# Side-chain changes in a nanobody against Atg8C

Target, autophagy-related protein 8 C (Atg8C) from Monocercomonoides exilis: MGKESAFKSKMSFEARKNEVDKIRRKYPDRIPIICEKSEKSAIPEMSQKKFLVQESITVGEFLTIIRKNIKLNASESIFLFVDNTIPSTGSPLSVVYEDYKSKHPKDDGFLYLTYAGEATFGNL

Starting nanobody: QVQLQESGGGLVQAGGSLRLSCATSTHLSRRMVYAWFRQAPGKEREFVAVLDLKVDSTDYANSVKNRFTISRDNAKNTVYLQMNSLKPEDTAVYYCAATGVTGPEYRPENFLNWGQGTQVTVSS

Structure prediction before any mutation:
Amino acid sequence: MGKESAFKSKMSFEARKNEVDKIRRKYPDRIPIICEKSEKSAIPEMSQKKFLVQESITVGEFLTIIRKNIKLNASESIFLFVDNTIPSTGSPLSVVYEDYKSKHPKDDGFLYLTYAGEATFGNL
Amino acid sequence: QVQLQESGGGLVQAGGSLRLSCATSTHLSRRMVYAWFRQAPGKEREFVAVLDLKVDSTDYANSVKNRFTISRDNAKNTVYLQMNSLKPEDTAVYYCAATGVTGPEYRPENFLNWGQGTQVTVSS
């Protein structure tokens, strides 16, 4: 959870910032998201990590997308993390995004999320 | 939660045309992406066409380019798929879908709302 995003390791800050600026100009009401599996979690990794999300989509709705993209045992839960904190499932991602930007004012403008399975949550 | 209902499927001879309709329970939203997918027996659901109302853009699977056209009628809250020059390999159940979440590809897993589908059968 405290390690730098694999996406950030592969793209320069300028390239990431330029991408966000272009996206936000074309789609000002959508949230650019990087969503990656926690390194500690054994659940499957999604093939895609970049998402563009309409502002009213909730954390819970986004988790539904993640579930559809990976296989889990029926009893397993998925949790979403922002800065090692679990946001409310009822929260719009726009609220999560604005809070994230206020805490990371010099970052590239992506919202960075991590997902993890139930076993990782129990070992926090 | 938007509800989607397809209509207009049926039996048609190769080389013929068919127009599918997707009625939505709400106004067509500039915050949503609307798409058609199809599923042939024994195959996975595949992308056919997409309409992004925010930027008024369309895109198509290579197999249907220049034969199929996605469009809409805002007054009727309806999305259309005009299918021309139909081939036996176009035989499938066609689904209308909508989402506020997209990625680099139009994956079925990223669509939150689905119709029940309409059968299209193209005889040789």

The site on the target centred on a strand, Lys50 to Val53, and a neighbouring helix bearing Phe62, Ile65, Lys68 and Asn69, with Tyr27, Asp29 and Arg30 in a loop to one side. The binder's CDR3 loop lay along the strand and helix, CDR2 met the Arg30 loop, and CDR1 sat by target Gln54. Numbering is sequential along each chain and follows no antibody scheme.

All structures and binding outcomes here were computed predictions, not measurements. Each variant was made from and compared with the reference, the best design up to that point.

## Thr102Asn

Thr102, in CDR3, formed a backbone-to-backbone hydrogen bond with target Leu52. In the prediction, the Thr102Asn variant looked like a long step backward, and it was dropped. It could not be placed reliably on the target. Threonine's branched side chain favours an extended backbone, so it may have held this segment in shape for strand pairing.

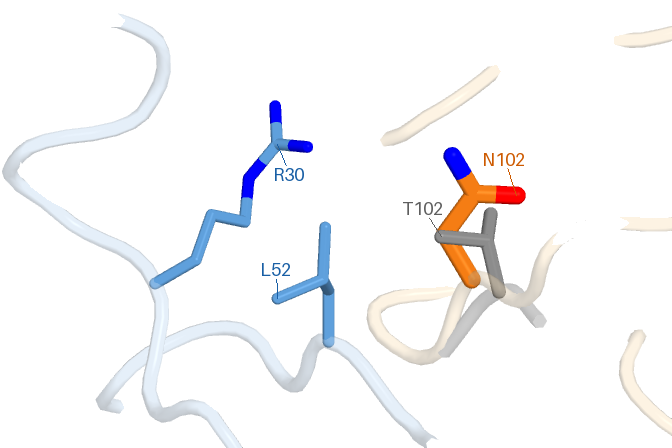
Thr102Asn beside target Arg30 and Leu52, with the old side chain in gray, the new one in orange and target residues in blue. Dashes in these pictures mark polar contacts in a single prediction; only those that persist from model to model count as bonds in the text.

## Pro104Leu

Pro104, further along CDR3, rested against target Gln48. Pro104Leu appeared to impair predicted binding severely and was not kept. No dependable model of the complex emerged. Proline restricts the backbone, and a more flexible leucine may have let the loop lose its shape.

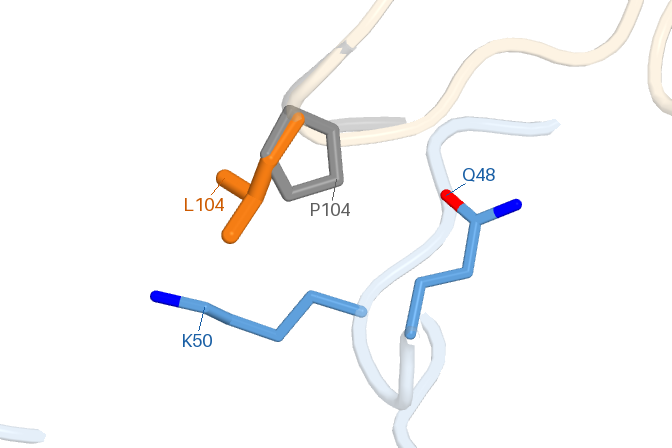
Pro104Leu with target Gln48 and Lys50.

## Asp52Glu

Asp52, in CDR2, formed a salt bridge with target Arg30. Once Asp52Glu was in the sequence, predicted affinity was far lower, so aspartate stayed. The binder's position became uncertain. Since the charge was unchanged, the extra length of glutamate was the likely problem.

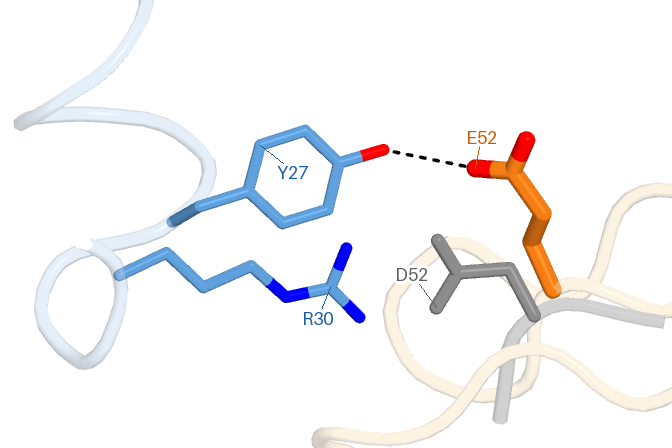
Asp52Glu with target Tyr27 and Arg30.

## Val101Ala

Val101, in CDR3, nestled among target Val53, Ile57, Phe62 and Ile65. The Val101Ala form was predicted to grip the target far less tightly and was discarded. It gave no trustworthy binding arrangement. Alanine was probably too small to fill the hydrophobic pocket between strand and helix.

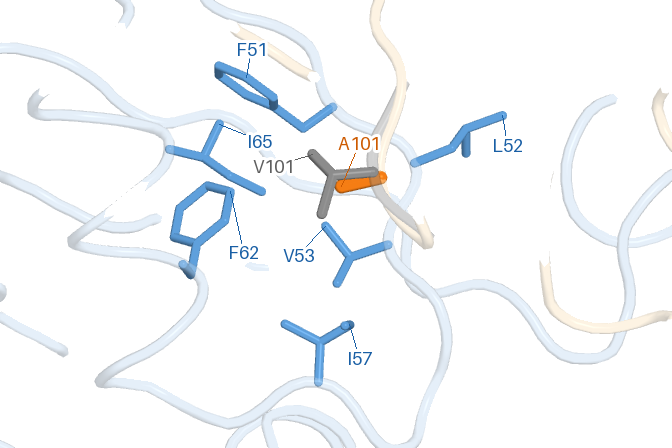
Val101Ala among target Phe51, Leu52, Val53, Ile57, Phe62 and Ile65.

## Pro108Arg

Pro108, in CDR3, only grazed target Lys68. The computed effect of Pro108Arg looked like a wash, and the reference stood. The arginine lay near the like charge of target Lys71. Binder Glu109 gained a salt bridge to that lysine, while binder Val101 lost contact with target Phe62, so gains and losses may have cancelled.

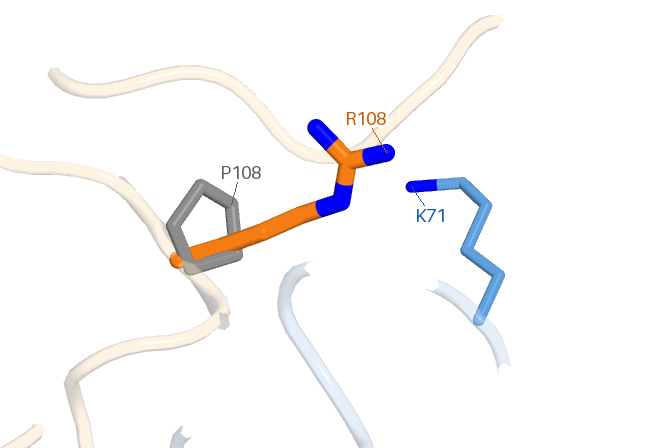
Pro108Arg with target Lys71.

## Arg31Trp

Arg31, in CDR1, lay against target Gln54 and formed a salt bridge with target Glu55. Arg31Trp appeared to improve predicted binding greatly, and this variant became the reference.

The tryptophan gave up the salt bridge and only brushed target Gln54 and Ile57. Its neighbours gained more: binder Arg30 and Met32 made backbone hydrogen bonds to target Gln54, and Met32 settled against target Arg30. The benefit therefore seemed indirect, perhaps from a better seating of CDR1 as a whole.

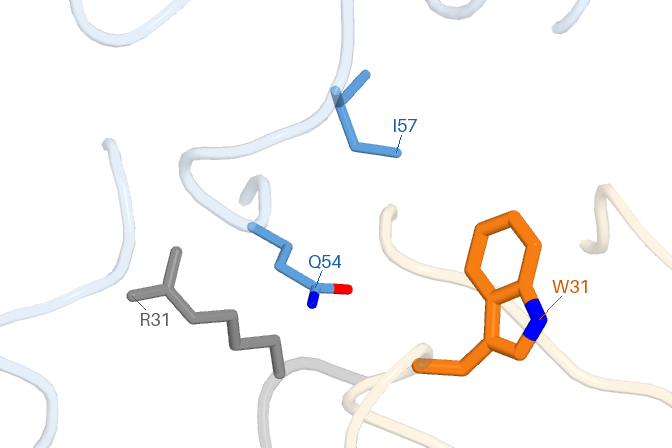
Arg31Trp with target Gln54 and Ile57, the old binder superimposed on the new pose.

## Thr102Glu

Thr102 of CDR3 still paired with the backbone of target Leu52. With Thr102Glu in the sequence, expected affinity was lower, and threonine was retained. Glutamate preserved the backbone bond and added a salt bridge to target Arg30, so the contacts did not explain the loss. Like asparagine, it lacks threonine's branching next to the backbone, which may have mattered more than a new charge pair.

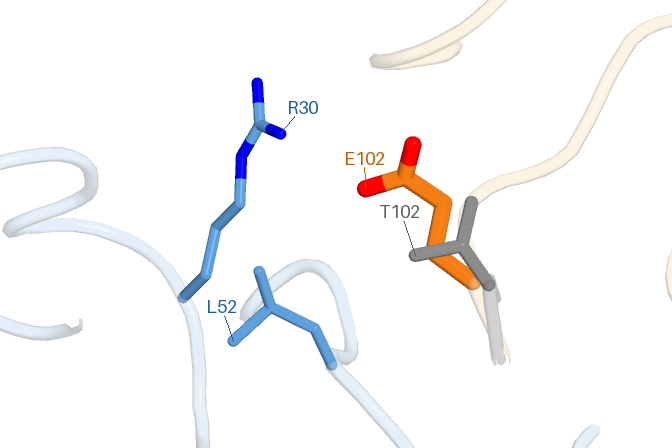
Thr102Glu with target Arg30 and Leu52.

## Arg107Val

Arg107, in CDR3, made a hydrogen bond to target Ser47. The Arg107Val form was predicted to hold the target about as tightly, and was not adopted. Valine lost that bond and made only glancing contact with target Gln48. The bond was probably worth little, as is common where water can compete for polar groups.

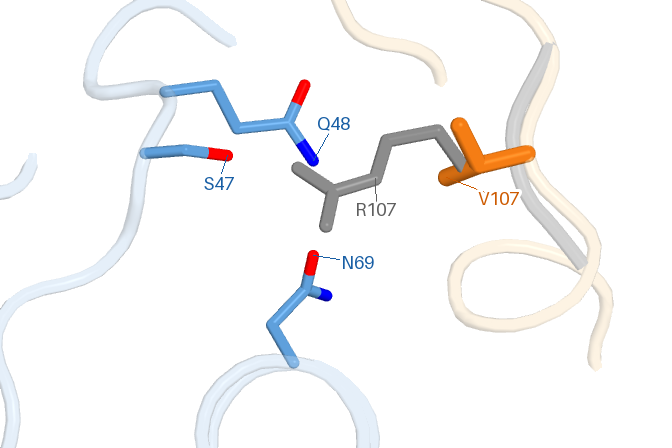
Arg107Val with target Ser47, Gln48 and Asn69.

## Met32Asp

Met32, in CDR1, touched target Arg30 and Gln54 and made a backbone hydrogen bond to the latter. The Met32Asp variant looked like an improvement in predicted binding, making Arg31Trp/Met32Asp the reference. Aspartate kept those contacts and added a salt bridge to target Arg30, which already paired with binder Asp52. The gain plausibly came from matching the arginine's charge without disturbing the loop.

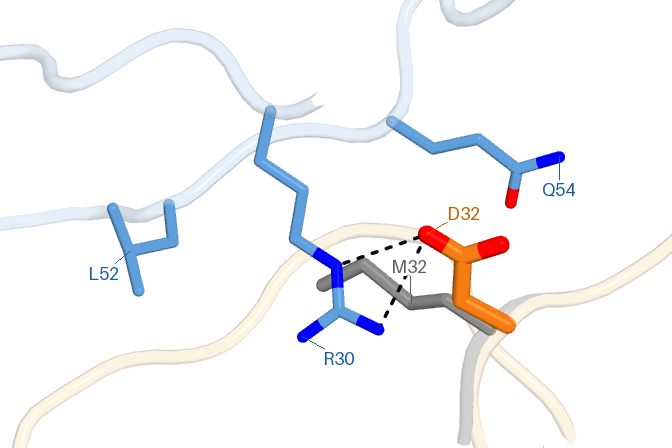
Met32Asp with target Arg30, Leu52 and Gln54.

## Phe111His

Phe111, late in CDR3, made a backbone hydrogen bond to target Lys68. Phe111His appeared to have little effect on modelled binding, so the reference was unchanged. Histidine kept the bond, and binder Arg107 gained one to target Asn69. One flat ring could apparently stand in for another here.

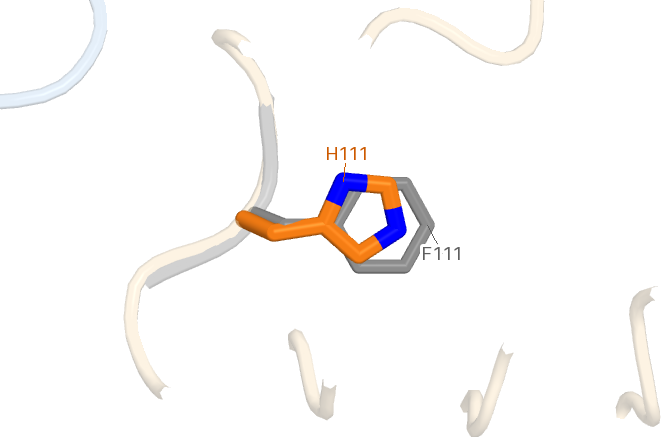
Phe111His, with no target residue near enough to be drawn.

## Arg107Gln

Arg107 of CDR3 again started out hydrogen-bonded to target Ser47. Once Arg107Gln was in place, computed affinity was essentially unchanged, and arginine stayed. Glutamine bonded to target Gln48 instead. Together with the valine result, this suggested that neither the positive charge nor the original partner was important.

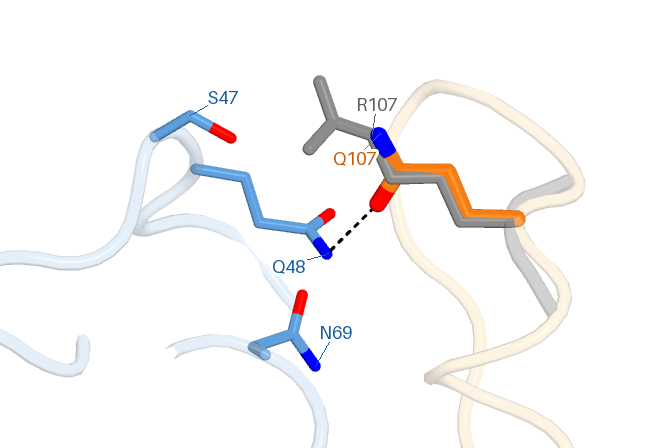
Arg107Gln with target Ser47, Gln48 and Asn69.

## Asp52Trp

Asp52 of CDR2 now shared target Arg30 with binder Asp32, each forming a salt bridge. The Asp52Trp form was predicted to grip less tightly and was set aside. Tryptophan lay against target Tyr27 and Arg30, and binder Gly100 and Thr102 gained hydrogen bonds to that arginine. However, the salt bridge from position 52 was gone, as was the packing of Asp32 against the arginine. As with glutamate, the result pointed to a need for a short acidic side chain.

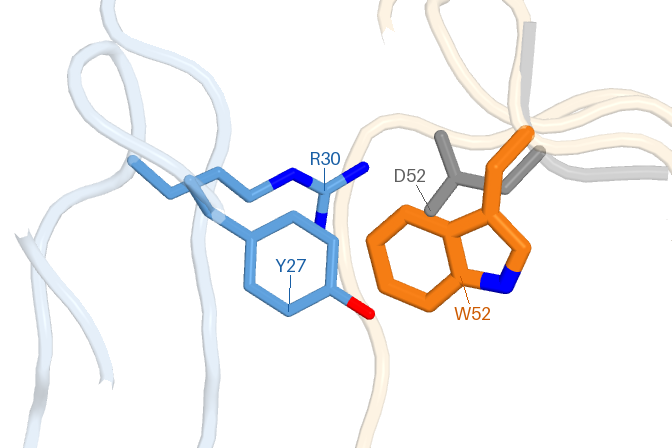
Asp52Trp with target Tyr27 and Arg30.

## Gly100Asn

Gly100, in CDR3, bonded backbone to backbone with target Gln54. Gly100Asn looked like a step backward in the prediction and was not carried on. Asparagine kept the bond and touched target Gln54 and Ile57, while binder Pro104 reached target Lys50. But binder Arg30 and Asp32 lost their backbone bonds to Gln54, and binder Val101 lost contact with target Phe51. The added side chain probably nudged CDR1 and CDR3 out of position.

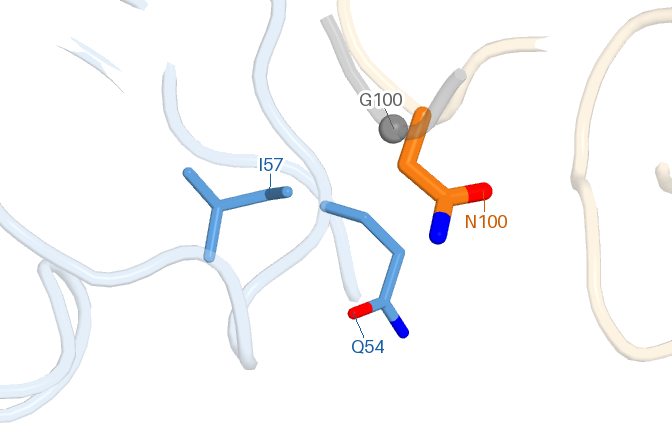
Gly100Asn with target Gln54 and Ile57.

## Phe111Glu

Phe111 of CDR3 met target Lys68 through a backbone hydrogen bond. Phe111Glu appeared to weaken predicted binding sharply and was rejected. Despite the target's lysines in this region, glutamate found no lasting contact. Binder Glu109 lost its packing against target Lys68 and Asn69, and binder Asp32 its backbone bond to target Gln54. Since histidine was tolerated, a ring here may have supported the fold of CDR3.

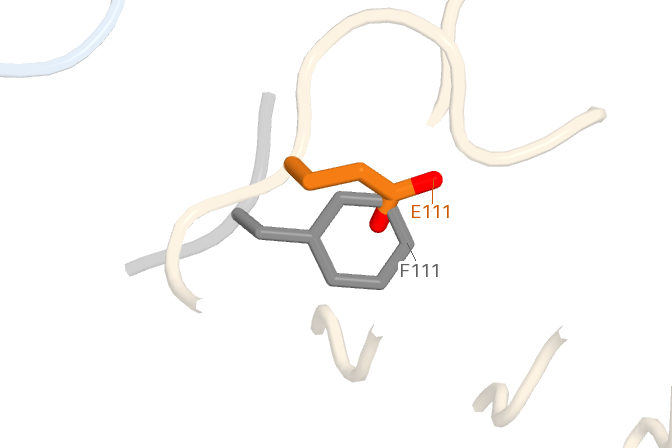
Phe111Glu, with no target residue within drawing range.

## Thr99Tyr

Thr99, early in CDR3, made only faint contact with target Gln54. With Thr99Tyr in the sequence, predicted affinity was lower, and the change was dropped. Tyrosine lay against target Gln54, Ile57 and Glu61, with hydrogen bonds to Glu61 and the backbone of target Ser56. Meanwhile binder Gly100 lost its backbone bond to Gln54, and binder Val101 its contact with Ile57. The new contacts seemed to be worth less than the central ones they displaced.

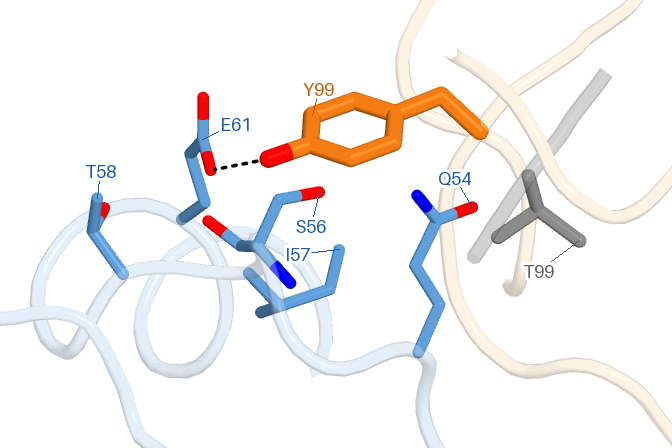
Thr99Tyr with target Gln54, Ser56, Ile57, Thr58 and Glu61.

## Lys54Phe

In the reference, Lys54 of CDR2 formed a salt bridge with target Asp29. The Lys54Phe form was expected to hold the target less tightly, so lysine remained. Phenylalanine rested on target Pro28 and Asp29. A nonpolar ring beside a carboxylate was probably a poor exchange for a charge pair.

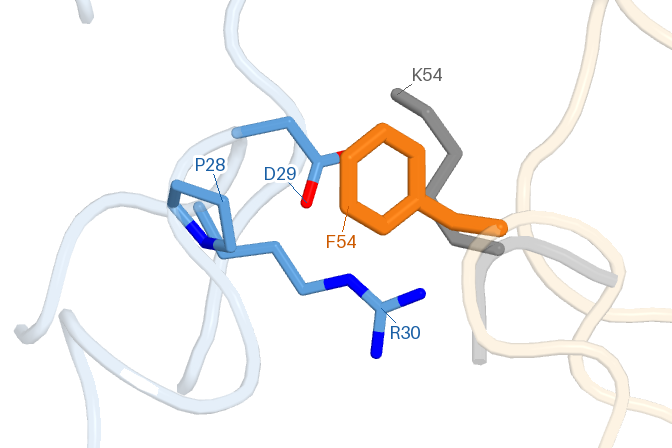
Lys54Phe with target Pro28, Asp29 and Arg30.

## Leu112Ser

Leu112, near the end of CDR3, leaned on Glu61 and Ile65 of the target helix. Leu112Ser came out roughly even in predicted binding and was not adopted. Serine only skimmed target Ile65 and Lys68, suggesting that the leucine's packing had contributed little.

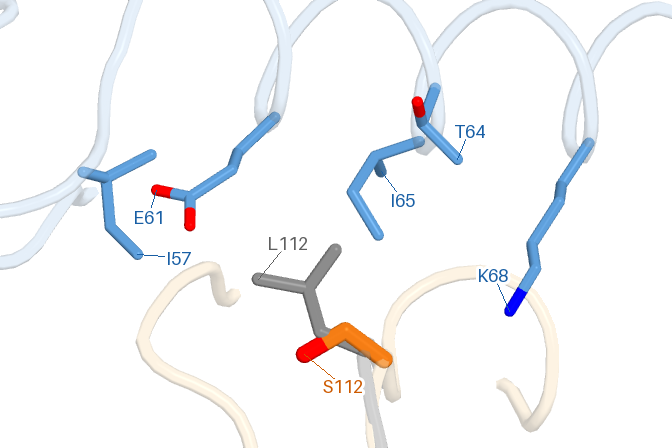
Leu112Ser with target Ile57, Glu61, Thr64, Ile65 and Lys68.

## Gly100Val

Gly100 of CDR3 paired with the backbone of target Gln54, which CDR1 also contacted. Gly100Val appeared to impair computed binding heavily, and glycine was kept. Valine retained the pairing and pressed against Gln54. As with asparagine, binder Pro104 reached target Lys50, binder Val101 left target Phe51, and binder Arg30 and Asp32 lost their backbone bonds to Gln54, although Asp32 gained a different hydrogen bond to it. Valine's branching may have been even harder to accommodate in this tight spot.

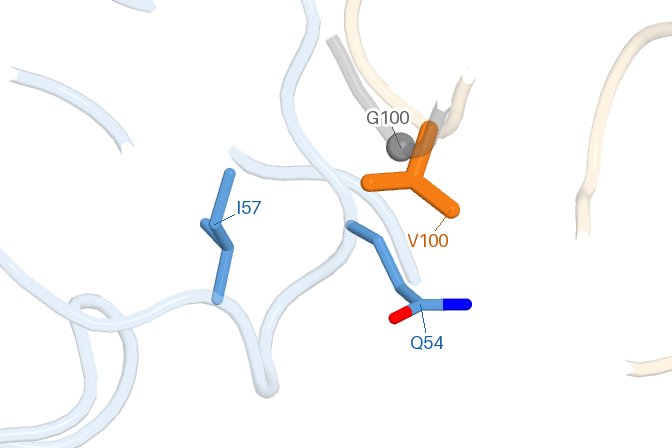
Gly100Val with target Gln54 and Ile57.

## Final design

The best design overall was Arg31Trp/Met32Asp, predicted to bind far better than the starting nanobody, with a confidently modelled interface.

Final sequence: QVQLQESGGGLVQAGGSLRLSCATSTHLSRWDVYAWFRQAPGKEREFVAVLDLKVDSTDYANSVKNRFTISRDNAKNTVYLQMNSLKPEDTAVYYCAATGVTGPEYRPENFLNWGQGTQVTVSS

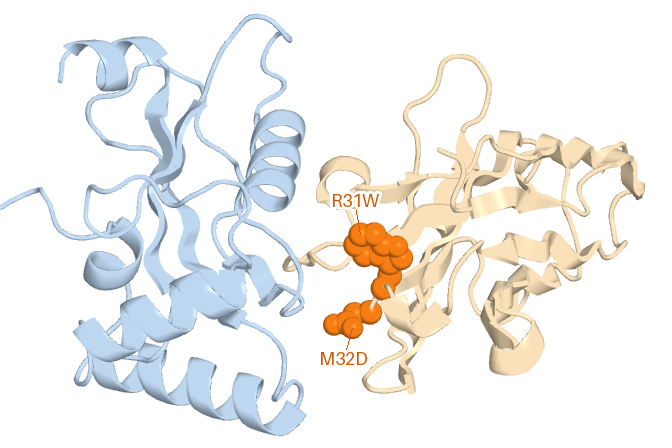
The whole final complex, with the target in pale blue, the binder in pale orange and the Arg31Trp/Met32Asp side chains as orange spheres.

## What the target wanted from a binder

The predictions favoured a CDR3 that paired its backbone with target Leu52 and Gln54. That meant glycine at binder position 100 to leave room, valine at 101 to fill the hydrophobic pocket and threonine at 102. Proline at 104 and a ring at 111 probably maintained the loop's shape.

Around this core, they favoured complementary charges: short acidic side chains at binder positions 32 and 52 for target Arg30, and lysine at 54 for target Asp29. Tryptophan at binder position 31 gave the largest predicted gain, apparently by helping CDR1 bond to target Gln54. Binder positions 107, 108 and 112 tolerated the substitutions tried.

The changes to avoid in the binder, by these predictions, were added bulk at 52, 99 or 100, a smaller side chain at 101, and glutamate at 102 or 111. Extra side-chain contacts did not pay when they cost an established backbone bond to target Gln54.